# Fitting an antibody to an ArsR family regulator

How does a binder grip a surface that mixes charged side chains with rings and aliphatic groups? Covering a nonpolar group is usually favorable, but covering a charge strips away water and calls for a partner in return. This site on an ArsR family transcriptional regulator from Thermoprotei poses both problems.

Target sequence: MRVLGKVERLRILALLRRRPMYVSEIARMLGMPYPLVHLHLKAMERVGLVESRYEMVTGARPHVRRYYRARDFRIVITPDLIARLAGGEGGEG

Starting antibody Fv: VH: QVQLVQSGAEVKKPGSSVKVSCKASGYTFTDLAINWVRQAPGQGLEWIGQIFIEDDETNYNAKFQGRVTITVDKSTTTAYMELSSLRSEDTAVYFCAGMKLNTDIIALQYWGQGTTVTVSS VL: DIQMTQSPSSLSASVGDRVTITCKASQDVGNALAWYQQKPGKAPKFLIYYATNREWGVPDRFSGSGSGTDFTLTISSLQPEDFATYFCQQVQSERSTFGQGTKLEIK

The two are predicted to dock like this:
């Protein structure tokens, strides 16, 4: 639950519902610095909210790029849950 | 306080490689991104690349792609930058600089003292 | 890659002057811009993040402004210790870039 306590992470997840994206795409589309997007994606990946793949990008300058997609998950948020999280009781990732 | 201490000056011949070290202390190493920046005599700052230490992800300036490798040793909290196929134009002071990732401040907040690399025949 | 262009490349000013240094990005970088001060023989010193926010211990006479592609560092009343070279840096993209620098000299 604490992993979703950052509005930036929710914005990233909303984008990834549309399609998988590269980190640089997410940064550009959200106007969010690349290192901050990277940080949020790693945090969400650790708890299974997103997953990543590497892709070989061919052309004049072949290189490898990392892209992310949202995993399917369900979290039920209630007023009682919000009160417990605000009171310092543990959140799930 | 994050402290970054770099290895000493190097004198190299053209065509060889140099590996500069950057030892970090005073912060959780895996919560840093280490950047490498160089400055040729009388010139400005040139970003070389970065490494996100937790997952070893790197990004490189296209100018150096293929000649530079940035690595870390988590057990010694040390980052390395290796530049190969050295030319006289690579003569510069090489800095490592640290970015704390979990503070929302996205900038090169902490700088090593610099390592002078001289490439001459 | 995003090119950062600073102007002027150098300027001379006197203690007490108001100085403005500009930085222009070739693409929109939002507010993902930092400013640094460097004195000869020293590592750069971090001054400003997110275009406008001063780092701890940076004097109030330093201010940053702008967003998108046009950014400004202003020193409202120069002190002797402010004579240095200033650099902007974009941190929006995966390949960060610096401006070429602005050398501020005593007149």
């Amino acid at each position: 639950m604490r992993v979703l306590g950052k509005v930036e992470r929710l914005r990233i997840l909303a984008l990834l519902r549309r399609r998988p994206m590269y980190v640089s795409e997410i940064a550009r589309m959200l106007g969010m610095p690349y290192p901050l997007v990277h940080l949020h994606l790693k945090a969400m990946e650790r708890v299974g909210l997103v997953e990543s793949r590497y892709e070989m990008v061919t052309g004049a300058r072949p290189h490898v790029r990392r892209y992310y997609r949202a995993r399917d998950f369900r979290i039920v948020i209630t007023p009682d849950l919000i009160a417990r999280l605000a009171g310092g009781e543990g959140g799930e990732g | 306080q994050v402290q970054l201490v770099q290895s000493g000056a190097e004198v190299k011949k053209p065509g060889s490689s140099v590996k500069v070290s950057c030892k970090a202390s005073g912060y959780t190493f895996t919560d840093l991104a280490i950047n490498w920046v160089r400055q040729a005599p009388g010139q400005g700052l040139e970003w070389i690349g970065q490494i996100f230490i937790e997952d070893d992800e790197t990004n490189y300036n296209a100018k150096f792609q293929g000649r530079v490798t940035i690595t870390v040793d988590k057990s010694t909290t040390t980052a390395y930058m290796e530049l190969s196929s050295l030319r006289s134009e690579d003569t510069a002071v090489y800095f490592c600089a640290g970015m704390k990732l979990n503070t929302d401040i996205i900038a090169l907040q902490y700088w090593g003292q610099g390592t002078t690399v001289t490439v001459s025949s | 890659d995003i090119q950062m262009t600073q102007s002027p490349s150098s300027l001379s000013a006197s203690v007490g002057d108001r100085v403005t240094i500009t930085c222009k990005a070739s693409q929109d970088v939002g507010n993902a811009l930092a400013w640094y001060q460097q004195k000869p023989g020293k590592a750069p010193k971090f001054l400003i993040y997110y275009a406008t926010n001063r780092e701890w211990g940076v004097p109030d006479r330093f201010s940053g402004s702008g967003s998108g592609t046009d950014f400004t560092l202003t020193i409202s009343s120069l002190q002797p210790e402010d004579f240095a070279t200033y650099f902007c840096q974009q941190v929006q993209s995966e390949r960060s870039t610096f401006g070429q620098g602005t050398k501020l000299e005593i007149k």

Antibody residues are marked HC (heavy chain) or LC (light chain) and numbered sequentially along each chain. Every structure and outcome here is a computed prediction, and none has been measured.

## The heavy-chain loops

Step 1. In CDR-H2, HC Asp55 forms salt bridges with target Lys42 and Arg66 and a hydrogen bond with His38, while HC Glu57 also pairs with Arg66. What do HC Asp55→Thr and HC Glu57→Tyr do together?

Result: The variant is far less likely to bind, by the model, and has no reliable pose. Removing two acids from a basic patch is the probable cause. The start remains the current lead.

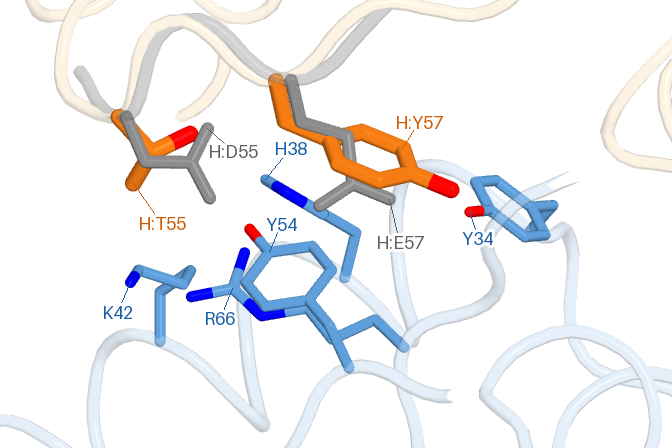
HC Asp55→Thr and Glu57→Tyr are overlaid on the earlier pose near target His38, Lys42 and Arg66, with old side chains gray, new ones orange and target residues blue. Throughout, dashed lines are the polar contacts of just the one model drawn; the discussion ignores those that don't recur across predictions.

Step 2. HC Asn59, in the same loop, only grazes target Tyr34. How does HC Asn59→Val fare?

Result: It ranks about the same and is not kept. Valine also just grazes the ring, which may explain the indifference, although LC Tyr50 loses its packing against target Pro33.

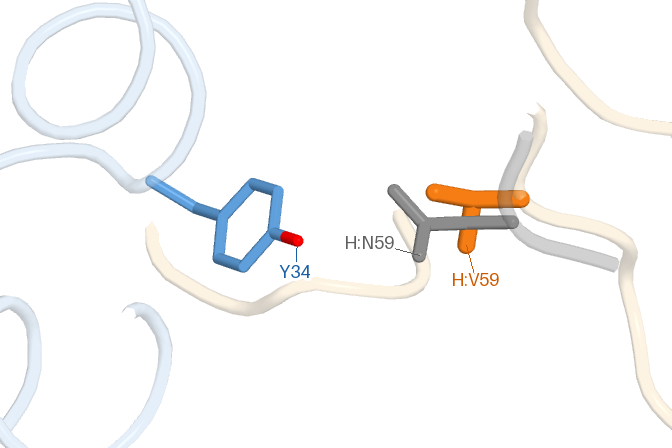
HC Asn59→Val appears beside target Tyr34.

Step 3. HC Thr103, in CDR-H3, has no lasting contact with the target. What follows from HC Thr103→Glu?

Result: The design ranks higher and becomes the current lead. Glutamate lies against target Lys6, Leu36 and His40 and forms salt bridges with Lys6 and Arg9. Its reach and charge apparently outweigh the packing that HC Ile106 and LC Tyr50 lose at target Pro33.

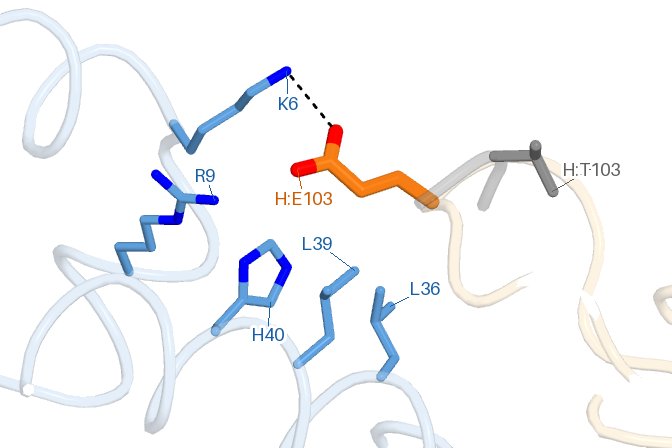
HC Thr103→Glu is shown in the new pose with target Lys6, Arg9, Leu36 and His40.

Step 4. HC Glu54, in CDR-H2, pairs with target Arg46. Does shortening it, HC Glu54→Asp, matter?

Result: The ranking hardly moves, and the current lead stays. Aspartate gives up Arg46 to touch and hydrogen-bond target His38. HC Asp55 loses its bond to that histidine, while HC Glu57 gains bonds to it and target Tyr34. The exchanges seem to balance.

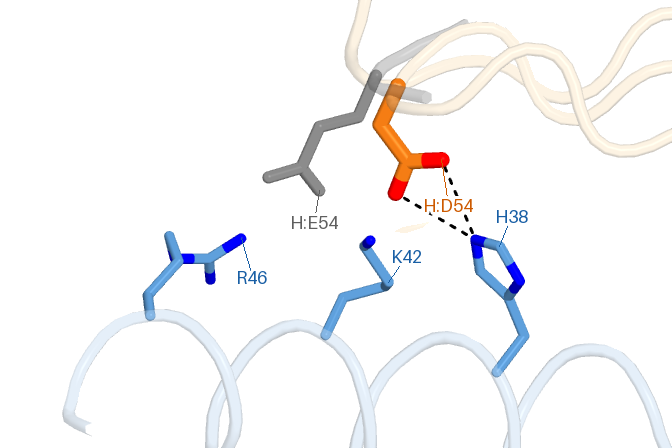
HC Glu54→Asp appears with target His38, Lys42 and Arg46.

## Around the target's tyrosine and prolines

Step 5. LC Val91, in CDR-L3, brushes target Pro33, Tyr34 and Pro35. What if LC Val91→Ser accompanies HC Glu54→Asp, which shortens the partner of target Arg46?

Result: The pair ranks lower and is dropped. Serine makes a backbone-to-backbone hydrogen bond with target Tyr34, and aspartate again trades Arg46 for His38. Since aspartate alone is neutral, the cost seems to come from adding serine in this setting.

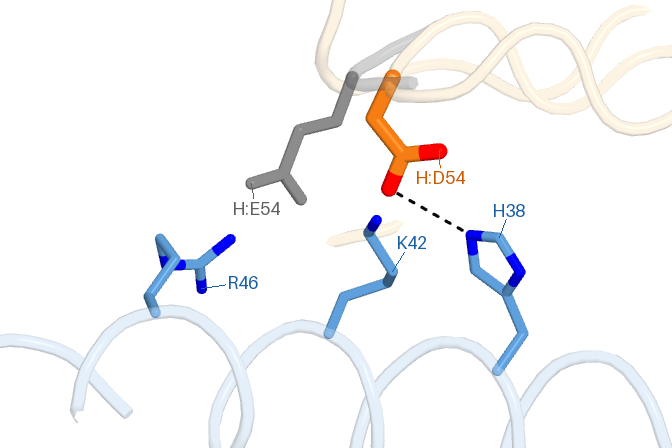
HC Glu54→Asp is drawn near target His38, Lys42 and Arg46.

Step 6. In the current lead, LC Glu94 of CDR-L3 rests against target Tyr34 and pairs with Arg65. What does LC Glu94→Thr do?

Result: By the model, binding becomes much less likely, so glutamate stays. Threonine keeps the ring contact but loses the salt bridge, and HC Glu103 lets go of target Lys6 and Leu36. The acid may help orient the whole antibody.

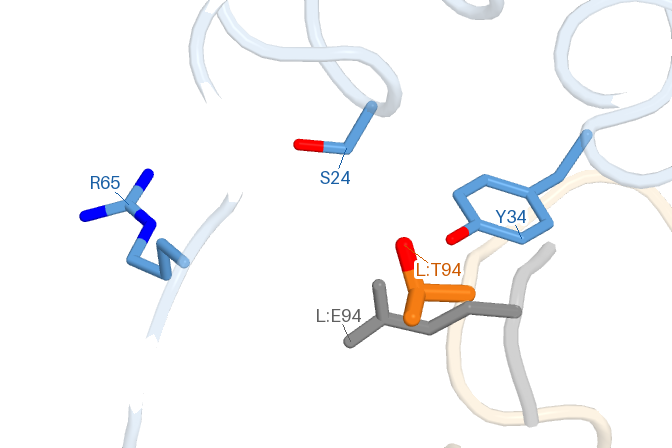
LC Glu94→Thr appears with target Ser24, Tyr34 and Arg65.

Step 7. HC Met99, in CDR-H3, presses against target Pro35, while HC Thr58, in CDR-H2, has no steady partner. How do HC Thr58→Ile and HC Met99→Ile fare?

Result: They rank far lower and are discarded. HC Ile58 finds no partner, HC Ile99 scarcely reaches Pro35, and HC Glu103 loses target Lys6 and Leu36, though HC Asp104 picks up Lys6. Branched isoleucine may lack methionine's reach, but neither edit is tested alone.

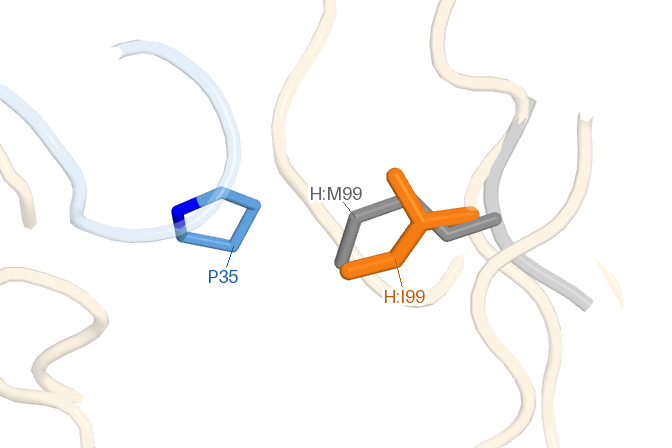
HC Met99→Ile is shown beside target Pro35.

Step 8. HC Phe52, in CDR-H2, nestles against target Tyr34, Pro35 and His38, while LC Tyr50, in CDR-L2, skims Pro33 and Leu36. What comes of HC Phe52→Ile with LC Tyr50→Val?

Result: The variant ranks lower, and both rings stay. Isoleucine keeps Tyr34 and His38 but misses Pro35, and valine makes no steady contact. New hydrogen bonds from HC Glu57 and Asn59 apparently cannot repay the lost packing.

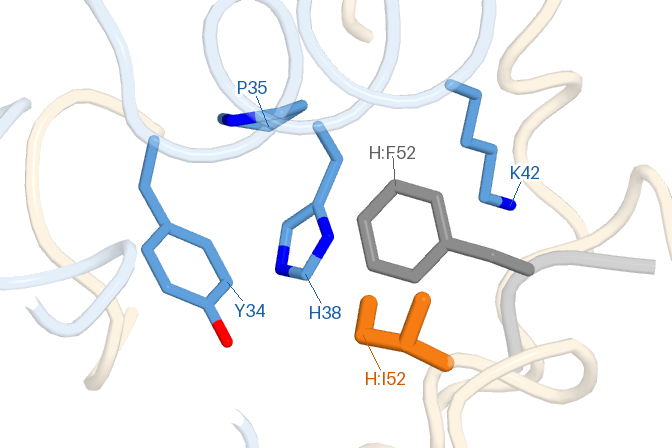
HC Phe52→Ile appears among target Tyr34, Pro35, His38 and Lys42.

Step 9. HC Phe52 shares target Pro35 with HC Ile106 of CDR-H3. What happens with HC Phe52→Arg and HC Ile106→Ala?

Result: This design is far less likely to bind, by the model, and is set aside. No dependable pose emerges. Plausibly, arginine brings an unwelcome charge near target Lys42 while alanine leaves the proline less covered.

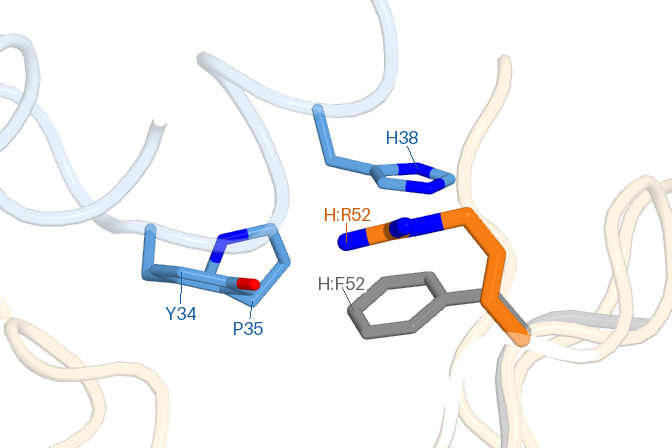
HC Phe52→Arg is overlaid on the earlier pose with target Tyr34, Pro35 and His38.

## CDR-H2 and its neighboring loops

Step 10. HC Asp55 engages target His38, Lys42 and Arg66. How does a small hydroxyl side chain compare, in HC Asp55→Ser?

Result: Serine ranks lower and is not adopted. It touches target Arg66, with a backbone hydrogen bond, but both salt bridges vanish, which probably explains the drop. HC Glu103 also loses target Lys6 and Leu36.

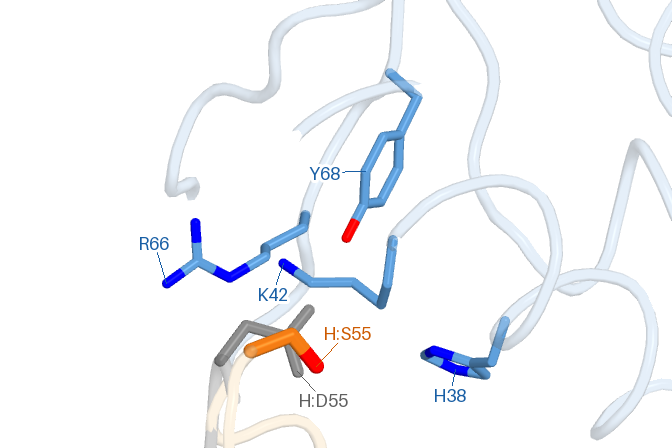
HC Asp55→Ser is shown in the new pose with target His38, Lys42 and Arg66.

Step 11. HC Glu54 reaches out to target Arg46. What does HC Glu54→Pro bring?

Result: The design ranks far lower, leaving the current lead in place. Proline has no steady target contact. Unlike aspartate, it surrenders the salt bridge without a replacement bond, and its rigid ring may also strain the loop.

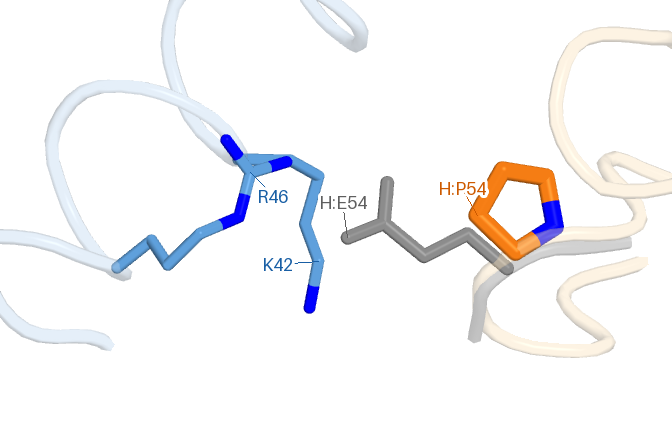
HC Glu54→Pro appears near target Lys42 and Arg46.

Step 12. HC Leu101, in CDR-H3, lightly touches target Pro35 and Leu39, and LC Val91 also borders Pro35. How do HC Leu101→Asp and LC Val91→Ile fare?

Result: The model makes this pair less likely to bind, and neither edit is kept. Isoleucine settles against Pro35, while aspartate only grazes target His38 and Leu39. HC Glu103 loses target Leu36 and cedes Lys6 to HC Asp104. An unpaired charge near nonpolar groups could be the cost, though the edits are not separated.

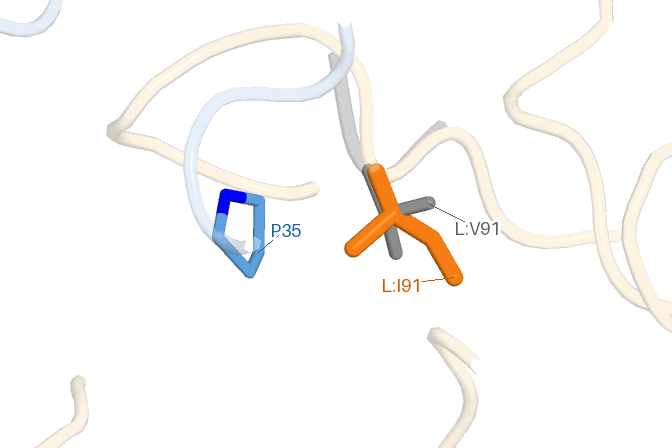
LC Val91→Ile is drawn beside target Pro35.

Step 13. HC Phe52 and HC Asn59 both lean on target Tyr34 in the current lead. What follows from HC Phe52→Asn with HC Asn59→Ser?

Result: The variant ranks much lower and is dropped, with no trustworthy pose to inspect. Two small polar side chains presumably offer too little surface to the target's rings.

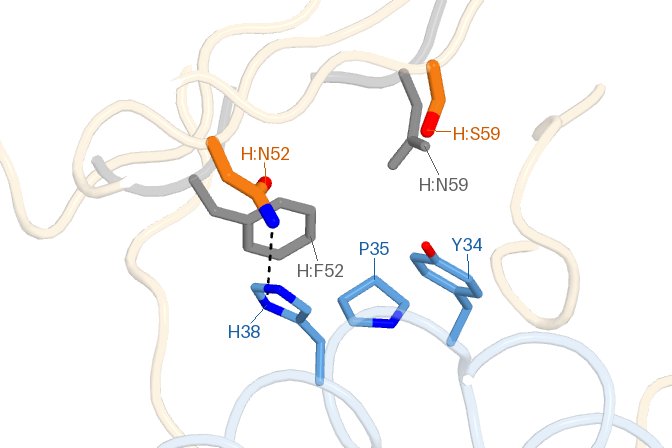
HC Phe52→Asn and Asn59→Ser appear with target Tyr34, Pro35 and His38.

Step 14. HC Phe52 spans target Tyr34, Pro35 and His38. How does another large hydrophobic residue compare, in HC Phe52→Leu?

Result: Leucine leaves the design far less likely to bind, by the model, so phenylalanine stays. Of the three contacts only His38 survives, and HC Asp55 stops packing against target Lys42. This single edit suggests that a broad, flat ring matters beyond hydrophobicity alone.

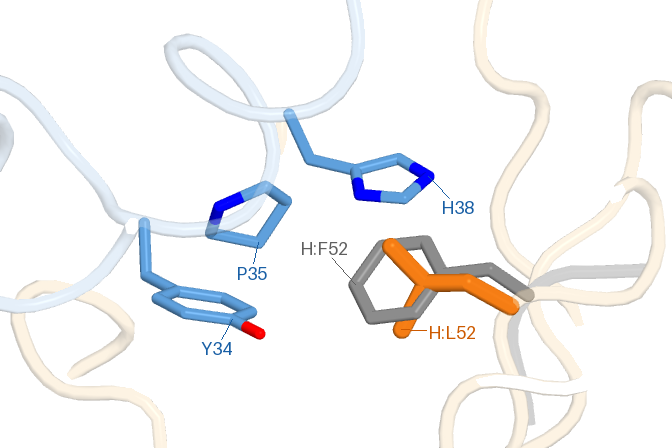
HC Phe52→Leu is shown against target Tyr34, Pro35 and His38.

Step 15. HC Asp55 pairs with target Lys42 and Arg66. What does the bulkier HC Asp55→Trp do?

Result: It ranks lower and is not retained. Tryptophan covers target His38, Lys42 and Arg66, with a backbone hydrogen bond to Arg66. HC Asp31 and Glu54 now pair with Lys42, while HC Glu103 loses target Leu36 and His40. As with serine, packing seems not to replace the charge.

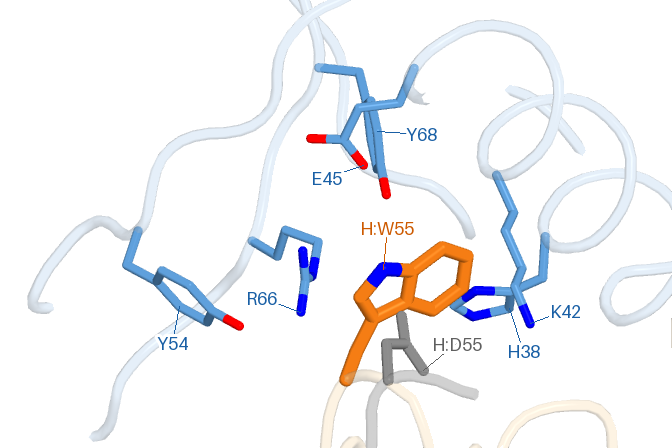
HC Asp55→Trp appears among target His38, Lys42, Arg66 and Tyr68.

## The rim of the interface

Step 16. Neither HC Ile53, in CDR-H2, nor HC Asp104, in CDR-H3, touches the target steadily. What comes of HC Ile53→Ala with HC Asp104→Lys?

Result: The design is more likely to bind, by the model, and becomes the current lead with both edits. Neither new residue has a steady partner, so the contacts do not explain the gain, and neither edit can be credited alone.

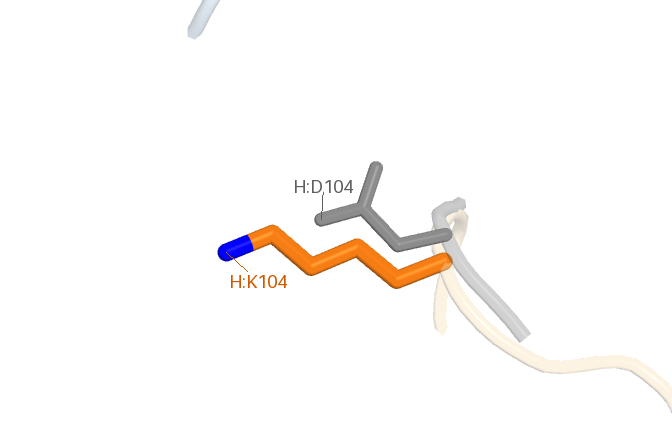
HC Asp104→Lys is shown with no target residue close enough to draw.

Step 17. HC Glu54 now rests against target Lys42 as well as pairing with Arg46. How does HC Glu54→Asp fare in this background?

Result: It ranks about level and is not carried forward. Aspartate touches target Lys42 and hydrogen-bonds His38 in place of HC Asp55. HC Glu57 exchanges its salt bridge to target Arg66 for hydrogen bonds to Tyr34 and His38. Gains and losses again appear to cancel.

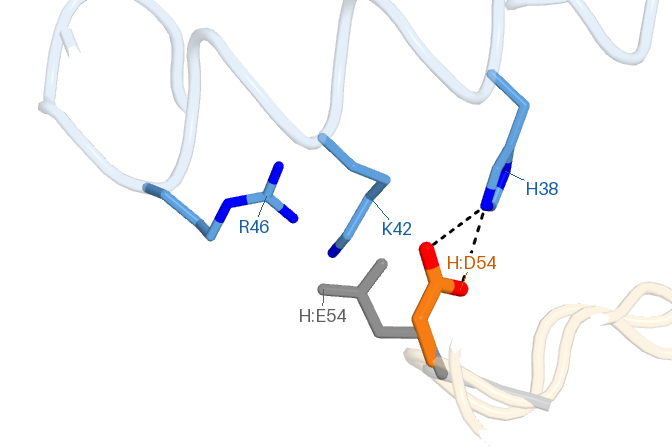
HC Glu54→Asp is shown alongside target His38, Lys42 and Arg46.

Step 18. LC Tyr50 and LC Val91 make only glancing contacts around target Pro33. What do LC Tyr50→Phe and LC Val91→Ser do?

Result: The ranking is essentially unchanged, and the current lead stands. Both contacts remain faint, perhaps leaving little to gain or lose. Serine here is therefore not costly in every setting.

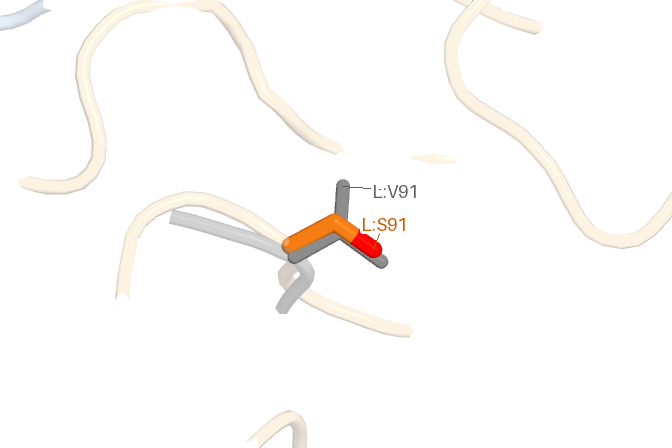
LC Val91→Ser appears with no target residue near enough to draw.

## What this surface asks of a binder

The best design carries HC Thr103→Glu, HC Ile53→Ala and HC Asp104→Lys. It ranks far higher than the start, and its interface is predicted with moderate confidence.

Final sequence: VH: QVQLVQSGAEVKKPGSSVKVSCKASGYTFTDLAINWVRQAPGQGLEWIGQIFAEDDETNYNAKFQGRVTITVDKSTTTAYMELSSLRSEDTAVYFCAGMKLNEKIIALQYWGQGTTVTVSS VL: DIQMTQSPSSLSASVGDRVTITCKASQDVGNALAWYQQKPGKAPKFLIYYATNREWGVPDRFSGSGSGTDFTLTISSLQPEDFATYFCQQVQSERSTFGQGTKLEIK

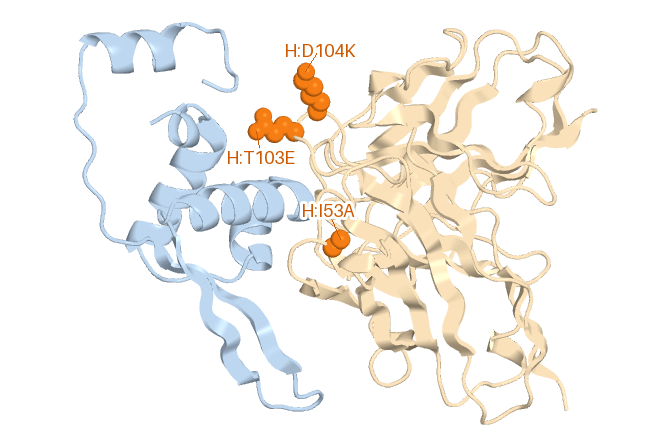
The final complex shows the target in pale blue, the binder in pale orange and side chains that differ from the start as orange spheres.

The predictions favor a nonpolar center over target Pro33, Tyr34 and Pro35. It uses an aromatic ring at HC 52, supported by HC Met99, HC Ile106 and LC Ala32, while LC Gln92 hydrogen-bonds to the target backbone.

Around that center, they favor acids that reach basic partners: HC Asp55 and Glu57 at the target's Lys42 and Arg66 patch, and HC Glu103 at target Lys6. HC 54 accepts either glutamate or aspartate. LC 94 prefers glutamate to threonine, although its bridge to target Arg65 is absent from the final model. Placement seems to count for more than net charge, since the favored pair of HC Ala53 and Lys104 removes an acid.

The predictions argue against neutralizing HC Asp55, putting proline at HC 54, or replacing the HC 52 ring with an aliphatic or polar side chain. On the less direct evidence of paired edits, they also discourage isoleucine at HC 99 and an acid at HC 101.